Scientist: The target is a GNAT family N-acetyltransferase from Aeromonas, and the binder is a 63-residue minibinder.

Target sequence: MKILNYKEMRALYLKSDDVKSIIDTGFTSTMTISNPKVINDKKVNVNLFLVNDDFEVNPECFSAFYTDRIFKVIRCIYVAVPSRGKGLAKLMISEFQKNFIFGNERFLQIGVEYTNNINFSNLERLYSSQGFKRTATPTPHPGNKYFHDFFWSPRNFEIIQENGQVIPKLR

Starting binder sequence: MTDIEKLEKSYNEHVDKLIAKADKTGDWQKMLKEKSEAFYRYIYELDLLLGNDGNSWLKNFVI

Backbone model:
Amino acid sequence: MKILNYKEMRALYLKSDDVKSIIDTGFTSTMTISNPKVINDKKVNVNLFLVNDDFEVNPECFSAFYTDRIFKVIRCIYVAVPSRGKGLAKLMISEFQKNFIFGNERFLQIGVEYTNNINFSNLERLYSSQGFKRTATPTPHPGNKYFHDFFWSPRNFEIIQENGQVIPKLR
Amino acid sequence: MTDIEKLEKSYNEHVDKLIAKADKTGDWQKMLKEKSEAFYRYIYELDLLLGNDGNSWLKNFVI
Repeated sequence: MKILNYKEMRALYLKSDDVKSIIDTGFTSTMTISNPKVINDKKVNVNLFLVNDDFEVNPECFSAFYTDRIFKVIRCIYVAVPSRGKGLAKLMISEFQKNFIFGNERFLQIGVEYTNNINFSNLERLYSSQGFKRTATPTPHPGNKYFHDFFWSPRNFEIIQENGQVIPKLR
Repeated sequence: MTDIEKLEKSYNEHVDKLIAKADKTGDWQKMLKEKSEAFYRYIYELDLLLGNDGNSWLKNFVI
């Protein structure tokens, strides 16, 4: 697994039909923040991309992420259909947990749409198996949708439920 | 300041206050919930300012 910055990924996206296809299928919005009018504003696209080692010639999987204060926000985890069943999603999550680069970050954060999401239970199992803890109640998005956030901490935070609420606990 | 810069400044200041409060009180459950609420409002408004429909952050697939 390796990390590409936004400039490197954009160059691949523009010159490789296979890279363009995996990004457009997996999560095109990681590129839409790159509107040229906004790129010159220095504050718009801070995405980094975790990818398989030979991504340039054989794109199998990617995850877009960025730093938001004490949070490393994982925007997406995507595995191309032909590459599924190899444990690549779990491998990408493990790479975030193992290679967590600390400045002030205390948490990994990943959101999963709850409302009418056929994949919710599978994604919940995946993240829970990796030690992520889900928020007790869904969080509303202004587009009339609901999300559960999943959080993980490298300091062996124990997020415990008390009265149906998730409570992080330092050991 | 652009509208995007104003939005980011407001969001960052709010999250900084949530962090400082959680550091003082130890109530990280409340902080995580309030950050989640602020985050989804922020990405919705940012997406609108970028000329989209507010929903570009909603896809998160592993299949």

Nothing here has been made or tested in a lab; the structures and the effects on binding are all computed. I would appreciate it if you could let me know whether the K35R/Y40L substitution tends to improve or spoil predicted binding to the target.

Colleague: It tends to spoil it, and by a large margin in the predictions, so the starting design stays the best design so far. Both residues sit on the binder's helix 2. K35 forms a salt bridge with the target's D68, packs on F71 and hydrogen-bonds to Q109. Y40 packs on the target's T139, H141 and F147 and hydrogen-bonds to D149. The model finds no reliable placement for the variant, so its new contacts can't be read. Arginine keeps the positive charge, but leucine has no hydroxyl to offer D149, which may be part of the problem.

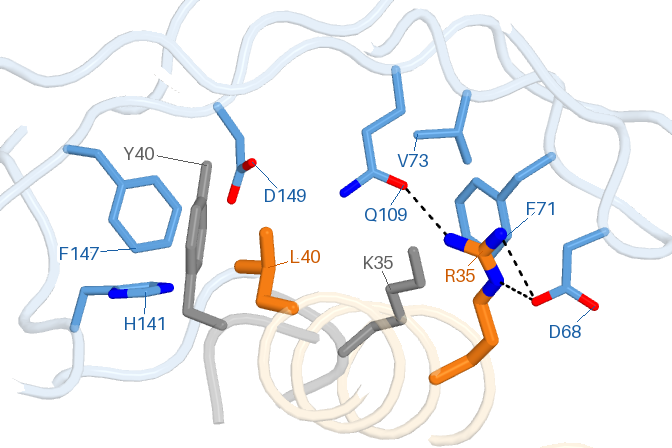
Close-up of K35R/Y40L, with the old side chains gray, the new ones orange and the target's residues, including D68, F71, Q109 and D149, in blue. Only one of the repeated predictions is pictured each time, with dashes for its possible hydrogen bonds; the description keeps to bonds found in a majority of the models.

Scientist: Does D23M/Q29R impair binding of this binder to the target?

Colleague: Yes, predicted binding is impaired, and neither change is kept. On helix 1, D23 makes a salt bridge with the target's R106; M23 has no steady contact there. At the start of helix 2, Q29 hydrogen-bonds to the target's Q165 and packs on Q165 and I167, while R29 keeps only I167. The neighboring W28 also loses its packing on I70 and R106. An uncharged methionine can't replace the salt bridge, which probably contributes, though the two changes can't be separated.

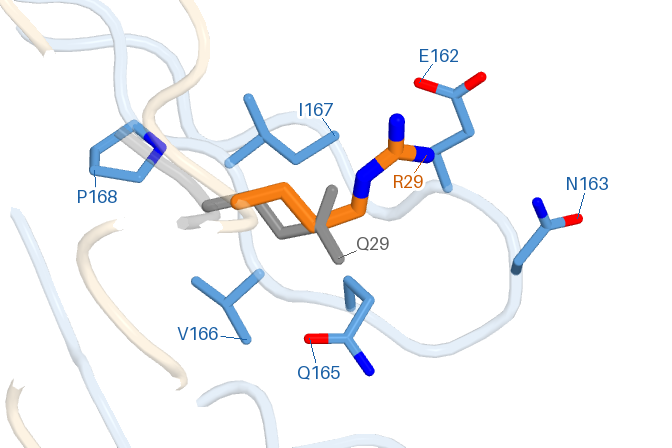
Close-up of Q29R, showing the target's Q165, I167 and nearby residues.

Scientist: Is K35F/F61Y a neutral change as far as binding goes?

Colleague: No, it's predicted to be detrimental, so K35 and F61 remain. F35 packs on the target's F71, V73 and Q109, but the salt bridge to D68 and the hydrogen bond to Q109 are gone. In the C-terminal loop, Y61 still packs on the target's Y78, as F61 does, and adds a backbone-to-backbone hydrogen bond with I77. A likely reason is that phenylalanine offers the acidic D68 neither charge nor a hydrogen bond.

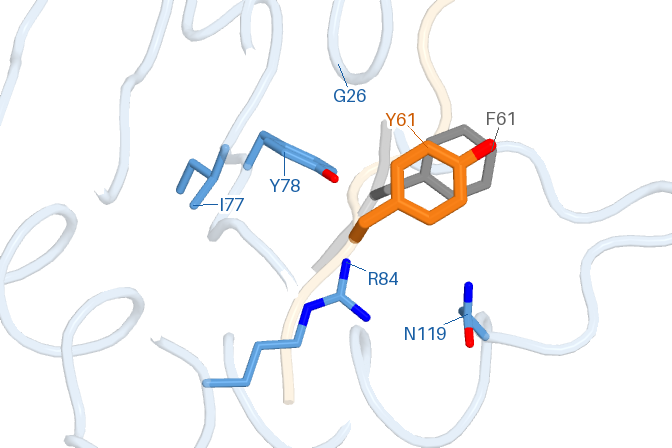
Close-up of F61Y, with the target's I77, Y78 and R84 among the residues drawn.

Scientist: Is the I19M/D23H variant worse at binding the target than the best design so far?

Colleague: Yes, it is predicted to be far worse, and it is dropped. Both positions are on helix 1. I19 packs on the target's R69 and I70, and D23 holds the salt bridge with R106. The variant has no dependable modelled pose, so what M19 and H23 would touch is unknown. Losing the aspartate's negative charge opposite R106 is a plausible cause, as it was for D23M, but I19M may matter too.

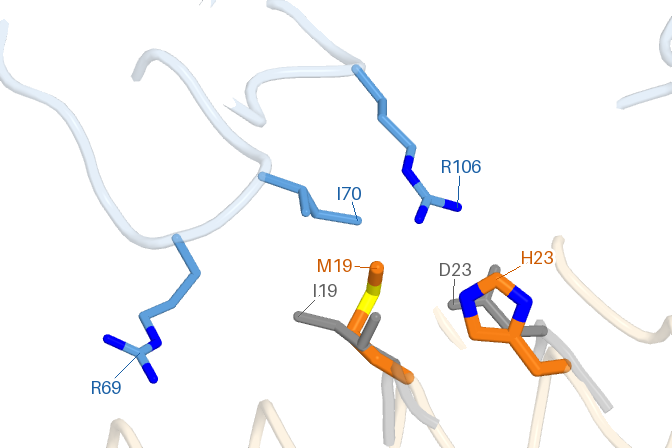
Close-up of I19M/D23H laid onto the earlier design's pose, with the target's R69, I70 and R106.

Scientist: Would you kindly tell me whether the Y11K/F61W variant is a gain or a loss for binding, in your view?

Colleague: Seemingly a gain, going by the predictions, and both changes carry forward into a new best design so far. On helix 1, Y11 hydrogen-bonds to the target's D68 and packs on it; K11 keeps the packing and makes a salt bridge instead. In the C-terminal loop, W61 packs on the target's Y78 just as F61 did. Elsewhere, N52 gains a hydrogen bond to T30, and K59 packs on T28. A positive charge suits the acidic D68, but the pair was tried together, so neither change can claim the credit.

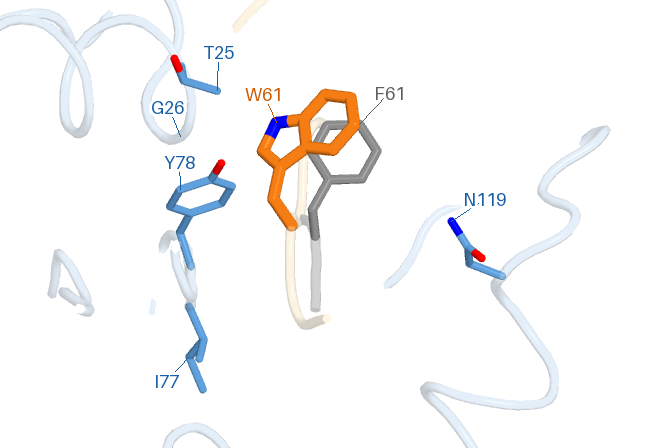
Close-up of F61W, with the target's I77, Y78 and neighboring residues.

Scientist: True or false: the L50E/I63Y variant binds the target less tightly than the best design so far does.

Colleague: True; it is predicted to bind much less tightly, so L50 and I63 stay. L50, at the end of helix 2, packs on the target's K37 and V38. I63, the last residue, uses its backbone to hydrogen-bond to R84. The variant can't be placed with confidence, so neither new side chain has contacts to report. A charged glutamate is a poor match for the greasy V38, which may explain some of the loss, even with K37 nearby.

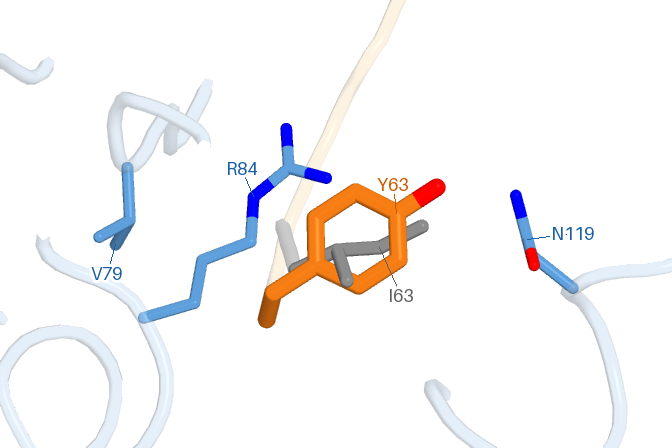
Close-up of I63Y, with the target's V79, R84 and N119.

Scientist: I'd like to know whether the E5Q/L32K substitution tends to improve or spoil binding to the target.

Colleague: It tends to spoil it, with a large predicted loss, and the best design so far is unchanged. E5, near the start of helix 1, packs on the target's K43. L32, on helix 2, packs among three aromatic residues of the target, F71, F107 and F151. The model offers no trustworthy pose for the variant. Lysine puts a charge where leucine had met aromatic rings, a likely source of trouble, though E5Q also removes a negative charge beside K43.

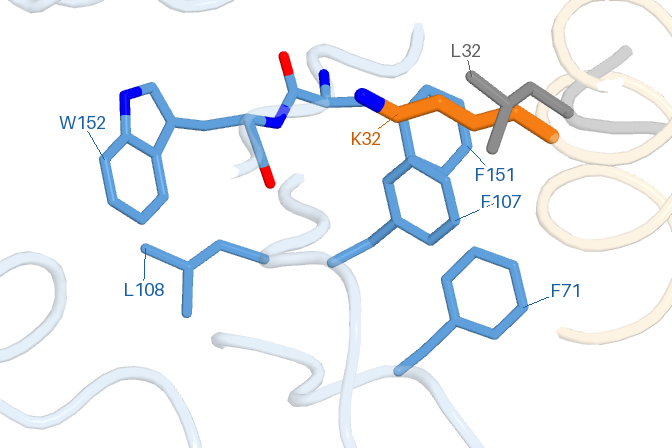
Close-up of L32K laid onto the earlier design's pose, with the target's F71, F107 and F151 among the residues drawn.

Scientist: Does D16E/L50I impair binding of this binder to the target?

Colleague: Yes, predicted binding is badly impaired, and both changes are discarded. D16, on helix 1, makes a salt bridge with the target's R69, and L50 packs on K37 and V38. Glutamate keeps the charge and isoleucine keeps the greasy character, yet the modelled variant has no clear position on the target. The contacts don't explain so large a loss from two such conservative changes.

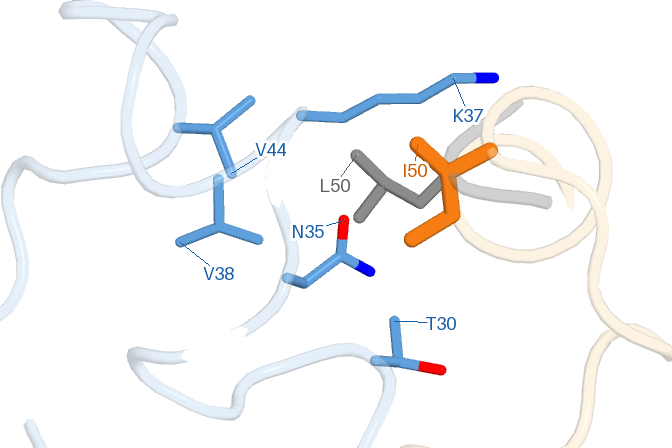
Close-up of L50I laid onto the earlier design's pose, with the target's K37, V38 and V44 among the residues drawn.

Scientist: Is W28M/N55Y a neutral change as far as binding goes?

Colleague: No, it's detrimental, and strongly so in the predictions; W28 and N55 are retained. W28, at the start of helix 2, packs on the target's I70, F107 and F157. N55, in the loop after that helix, makes only slight contact with H141 and G143. The variant's pose is too uncertain to show what replaces these contacts. Methionine is greasy but lacks tryptophan's broad aromatic surface, a reasonable suspect here, though N55Y can't be cleared.

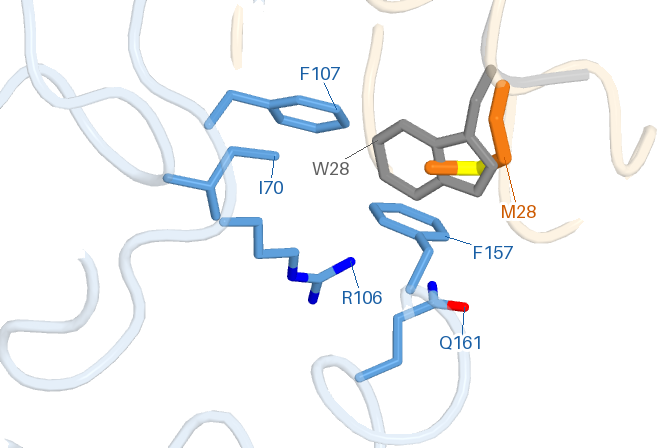
Close-up of W28M laid onto the earlier design's pose, with the target's I70, R106, F107 and F157 among the residues drawn.

Scientist: Is the N12D/W57F variant worse at binding the target than the best design so far?

Colleague: Yes, it is far worse by prediction, and it goes no further. On helix 1, N12 packs on the target's R69. D12 gains a salt bridge with R69 but also lies close to D68, which has the same charge. K11 loses its contacts with D68, including the salt bridge. In the loop, W57 packs on the target's M31, Y66 and R75, whereas F57 shifts to S29 and T32. Repulsion between D12 and D68 may be one cause, with the smaller ring at 57 a possible second.

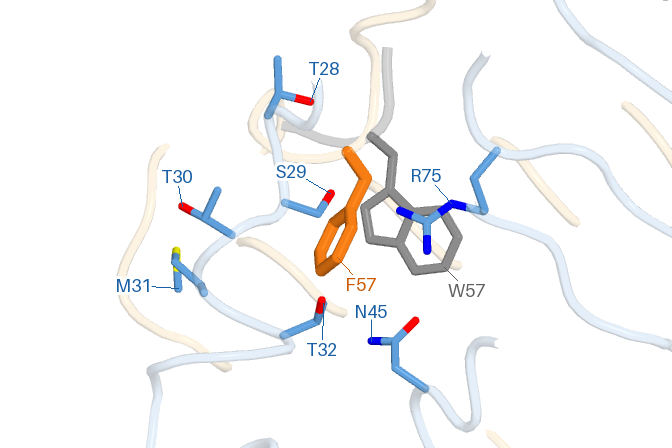
Close-up of W57F, with the target's S29, M31, T32 and R75 among the residues drawn.

Scientist: Would you say the K33D/D47E variant is a gain or a loss for binding?

Colleague: Seemingly a loss, and a large one in the predictions, so K33 and D47 stay. Both are on helix 2. K33 makes slight contact with the target's T137, and D33 makes equally slight contact with T135 and A136. D47 hydrogen-bonds to T30, while the longer E47 only packs on it. I63 loses its backbone hydrogen bond to R84, though W61 gains a backbone-to-backbone one with I77. These modest shifts don't account for the size of the drop.

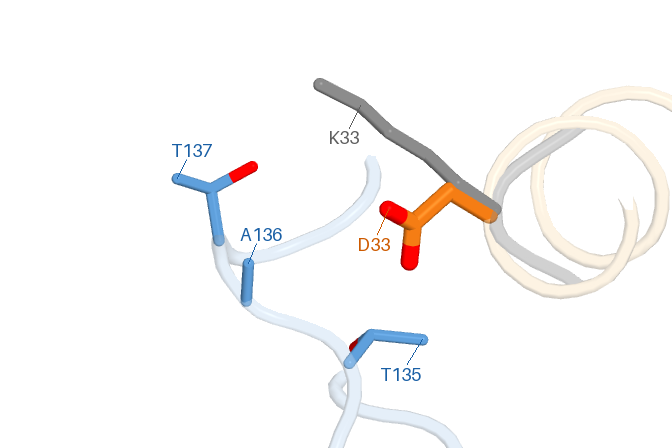
Close-up of K33D in the K33D/D47E variant, with the target's T135, A136 and T137.

Scientist: True or false: the E5R/K33D variant binds the target less tightly than the best design so far does.

Colleague: True, it is predicted to bind less tightly, and nothing is carried over. E5 packs on the target's K43; R5 still does, but now two positive charges sit close together. D33's side chain makes a hydrogen bond to the backbone of A136, which K33 did not. Against that, W28 loses packing on I70, K59 loses T28, and I63's backbone hydrogen bond to R84 disappears. The like charges at K43 probably hurt.

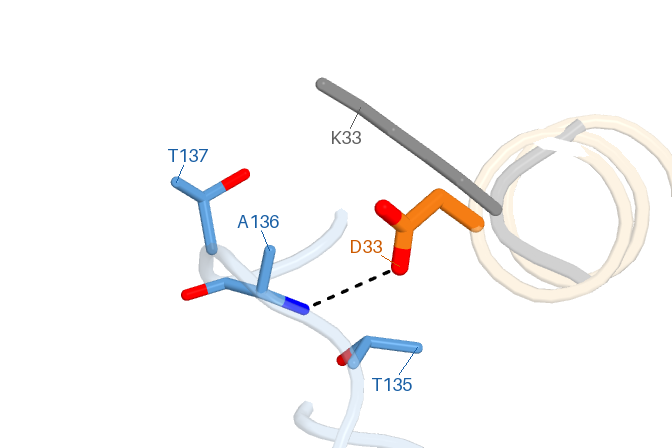
Close-up of K33D in the E5R/K33D variant, with the target's T135, A136 and T137.

Scientist: Does the K35Y/L58N substitution tend to improve or spoil binding to the target?

Colleague: It tends to improve it, according to the predictions, and Y35 and N58 join K11 and W61 in the new best design so far. Y35 gives up K35's salt bridge with the target's D68 and its hydrogen bond to Q109. In return it hydrogen-bonds to D68 and packs on D68, F71 and F151. L58, in the loop, packed on H141, K145 and F147, whereas N58 has no steady contact. Tyrosine plausibly suits position 35 because it pairs an aromatic ring with a hydroxyl, though the pair was only tried together.

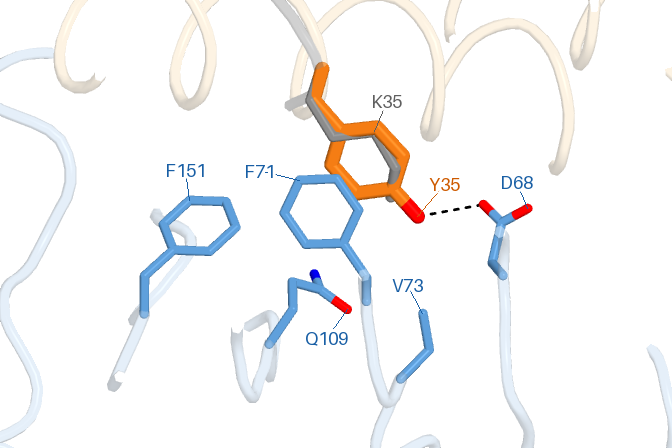
Close-up of K35Y, with the target's D68, F71, Q109 and F151 among the residues drawn.

Scientist: Does Y35L/S36Q impair binding of this binder to the target?

Colleague: Yes, predicted binding is severely impaired, so Y35 and S36 are kept. Y35 has the contacts just described; next to it on helix 2, S36 packs on the target's T139 and hydrogen-bonds to D149. No firm pose emerges for the variant. Leucine has neither a hydroxyl for D68 nor a ring to set against F71 and F151, which fits the loss, but the bulkier glutamine at 36 could also be responsible.

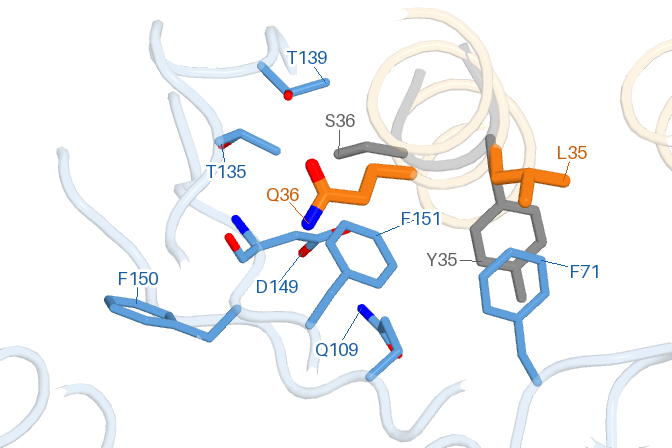
Close-up of Y35L/S36Q laid onto the earlier design's pose, with the target's F71, T139, D149 and F151 among the residues drawn.

Scientist: Is E8Y/L32S a neutral change as far as binding goes?

Colleague: No, it's predicted to be highly detrimental, and it is set aside. On helix 1, E8 has a salt bridge with the target's K43, and Y8 keeps only the packing. On helix 2, L32 packs on F71, F107 and F151, while S32 reaches only F151. Y35 also loses its packing on F151. Serine is probably too small and polar for this aromatic pocket, and the lost salt bridge may add to the damage.

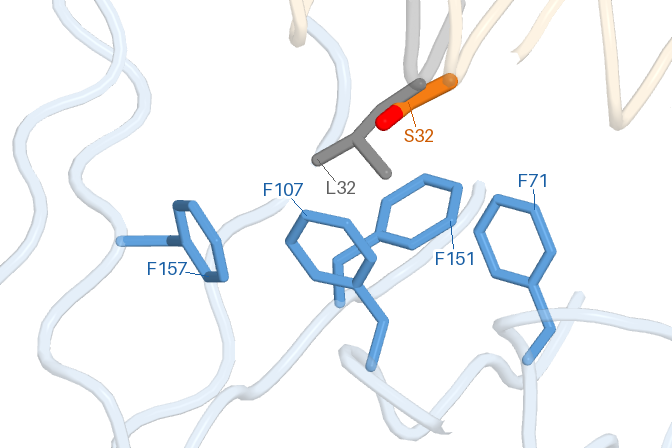
Close-up of L32S, with the target's F71, F107, F151 and F157.

Scientist: Is the K33P/S56N variant worse at binding the target than the best design so far?

Colleague: Yes, it is worse in the predictions, and the previous design stands. In that design, K33's side chain hydrogen-bonds to the backbone of the target's T137 and P138, and also to T137 and T139. P33 makes only slight contact with T135 and T139. In the loop, S56 packs on T30 and N56 on S29. S36 gains a hydrogen bond to Q109, but M31 loses F71 and Y35 loses F151. Proline's side chain can't form hydrogen bonds, a likely part of the cost.

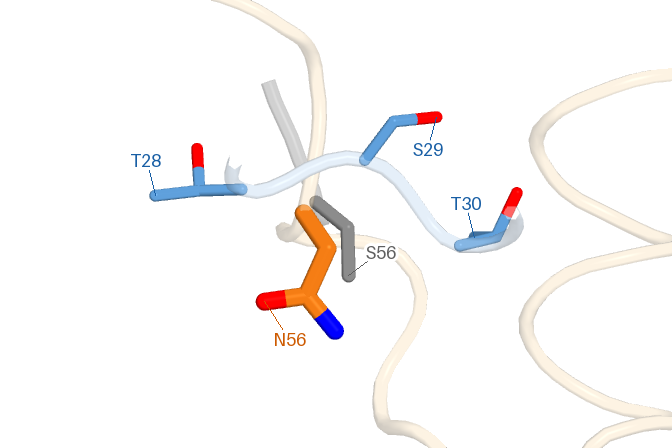
Close-up of S56N, with the target's T28, S29 and T30.

Scientist: Which design comes out best overall?

Colleague: The one carrying Y11K, F61W, K35Y and L58N, which is predicted to bind far better than the starting design.

Final binder sequence: MTDIEKLEKSKNEHVDKLIAKADKTGDWQKMLKEYSEAFYRYIYELDLLLGNDGNSWNKNWVI

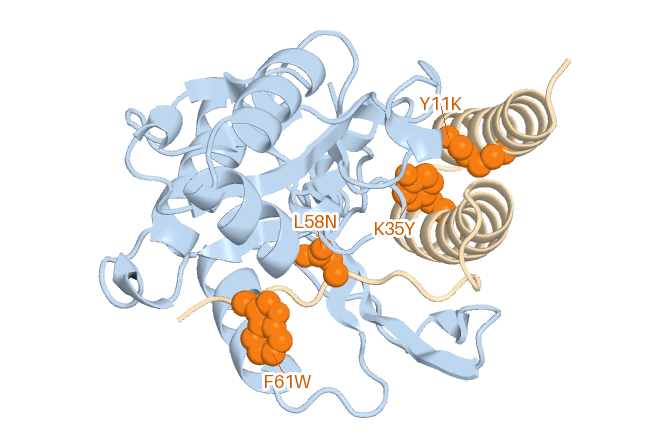
The whole final complex, with the target pale blue, the binder pale orange and the side chains that differ from the start shown as orange spheres.

Scientist: So what does this target want from a binder?

Colleague: The predictions favor matching its charges first. On helix 1, that means acids at 5 and 8 near K43, at 16 for R69 and at 23 for R106, with lysine at 11 for D68. Avoid reversing the charge at 5 or neutralizing 23. Even D16E fared badly, though alongside L50I.

On helix 2, keep greasy or aromatic residues against the target's aromatic patch: tryptophan at 28 and leucine at 32, where both lysine and serine did badly. Position 35 seems to want a ring and a hydroxyl together, since tyrosine came with a gain while arginine, phenylalanine and leucine all came with losses. Keep serine at 36 and tyrosine at 40 for D149, lysine at 33 rather than aspartate or proline, and leucine at 50 against V38.

The loop is less clear. Tryptophan at 61 arrived with a gain, but the final model shows no contact for it, and N58 has none either. W57 looks worth keeping on the evidence of one paired change. Every variant here changed two residues at once, so each of these preferences is a lead, not a proven rule.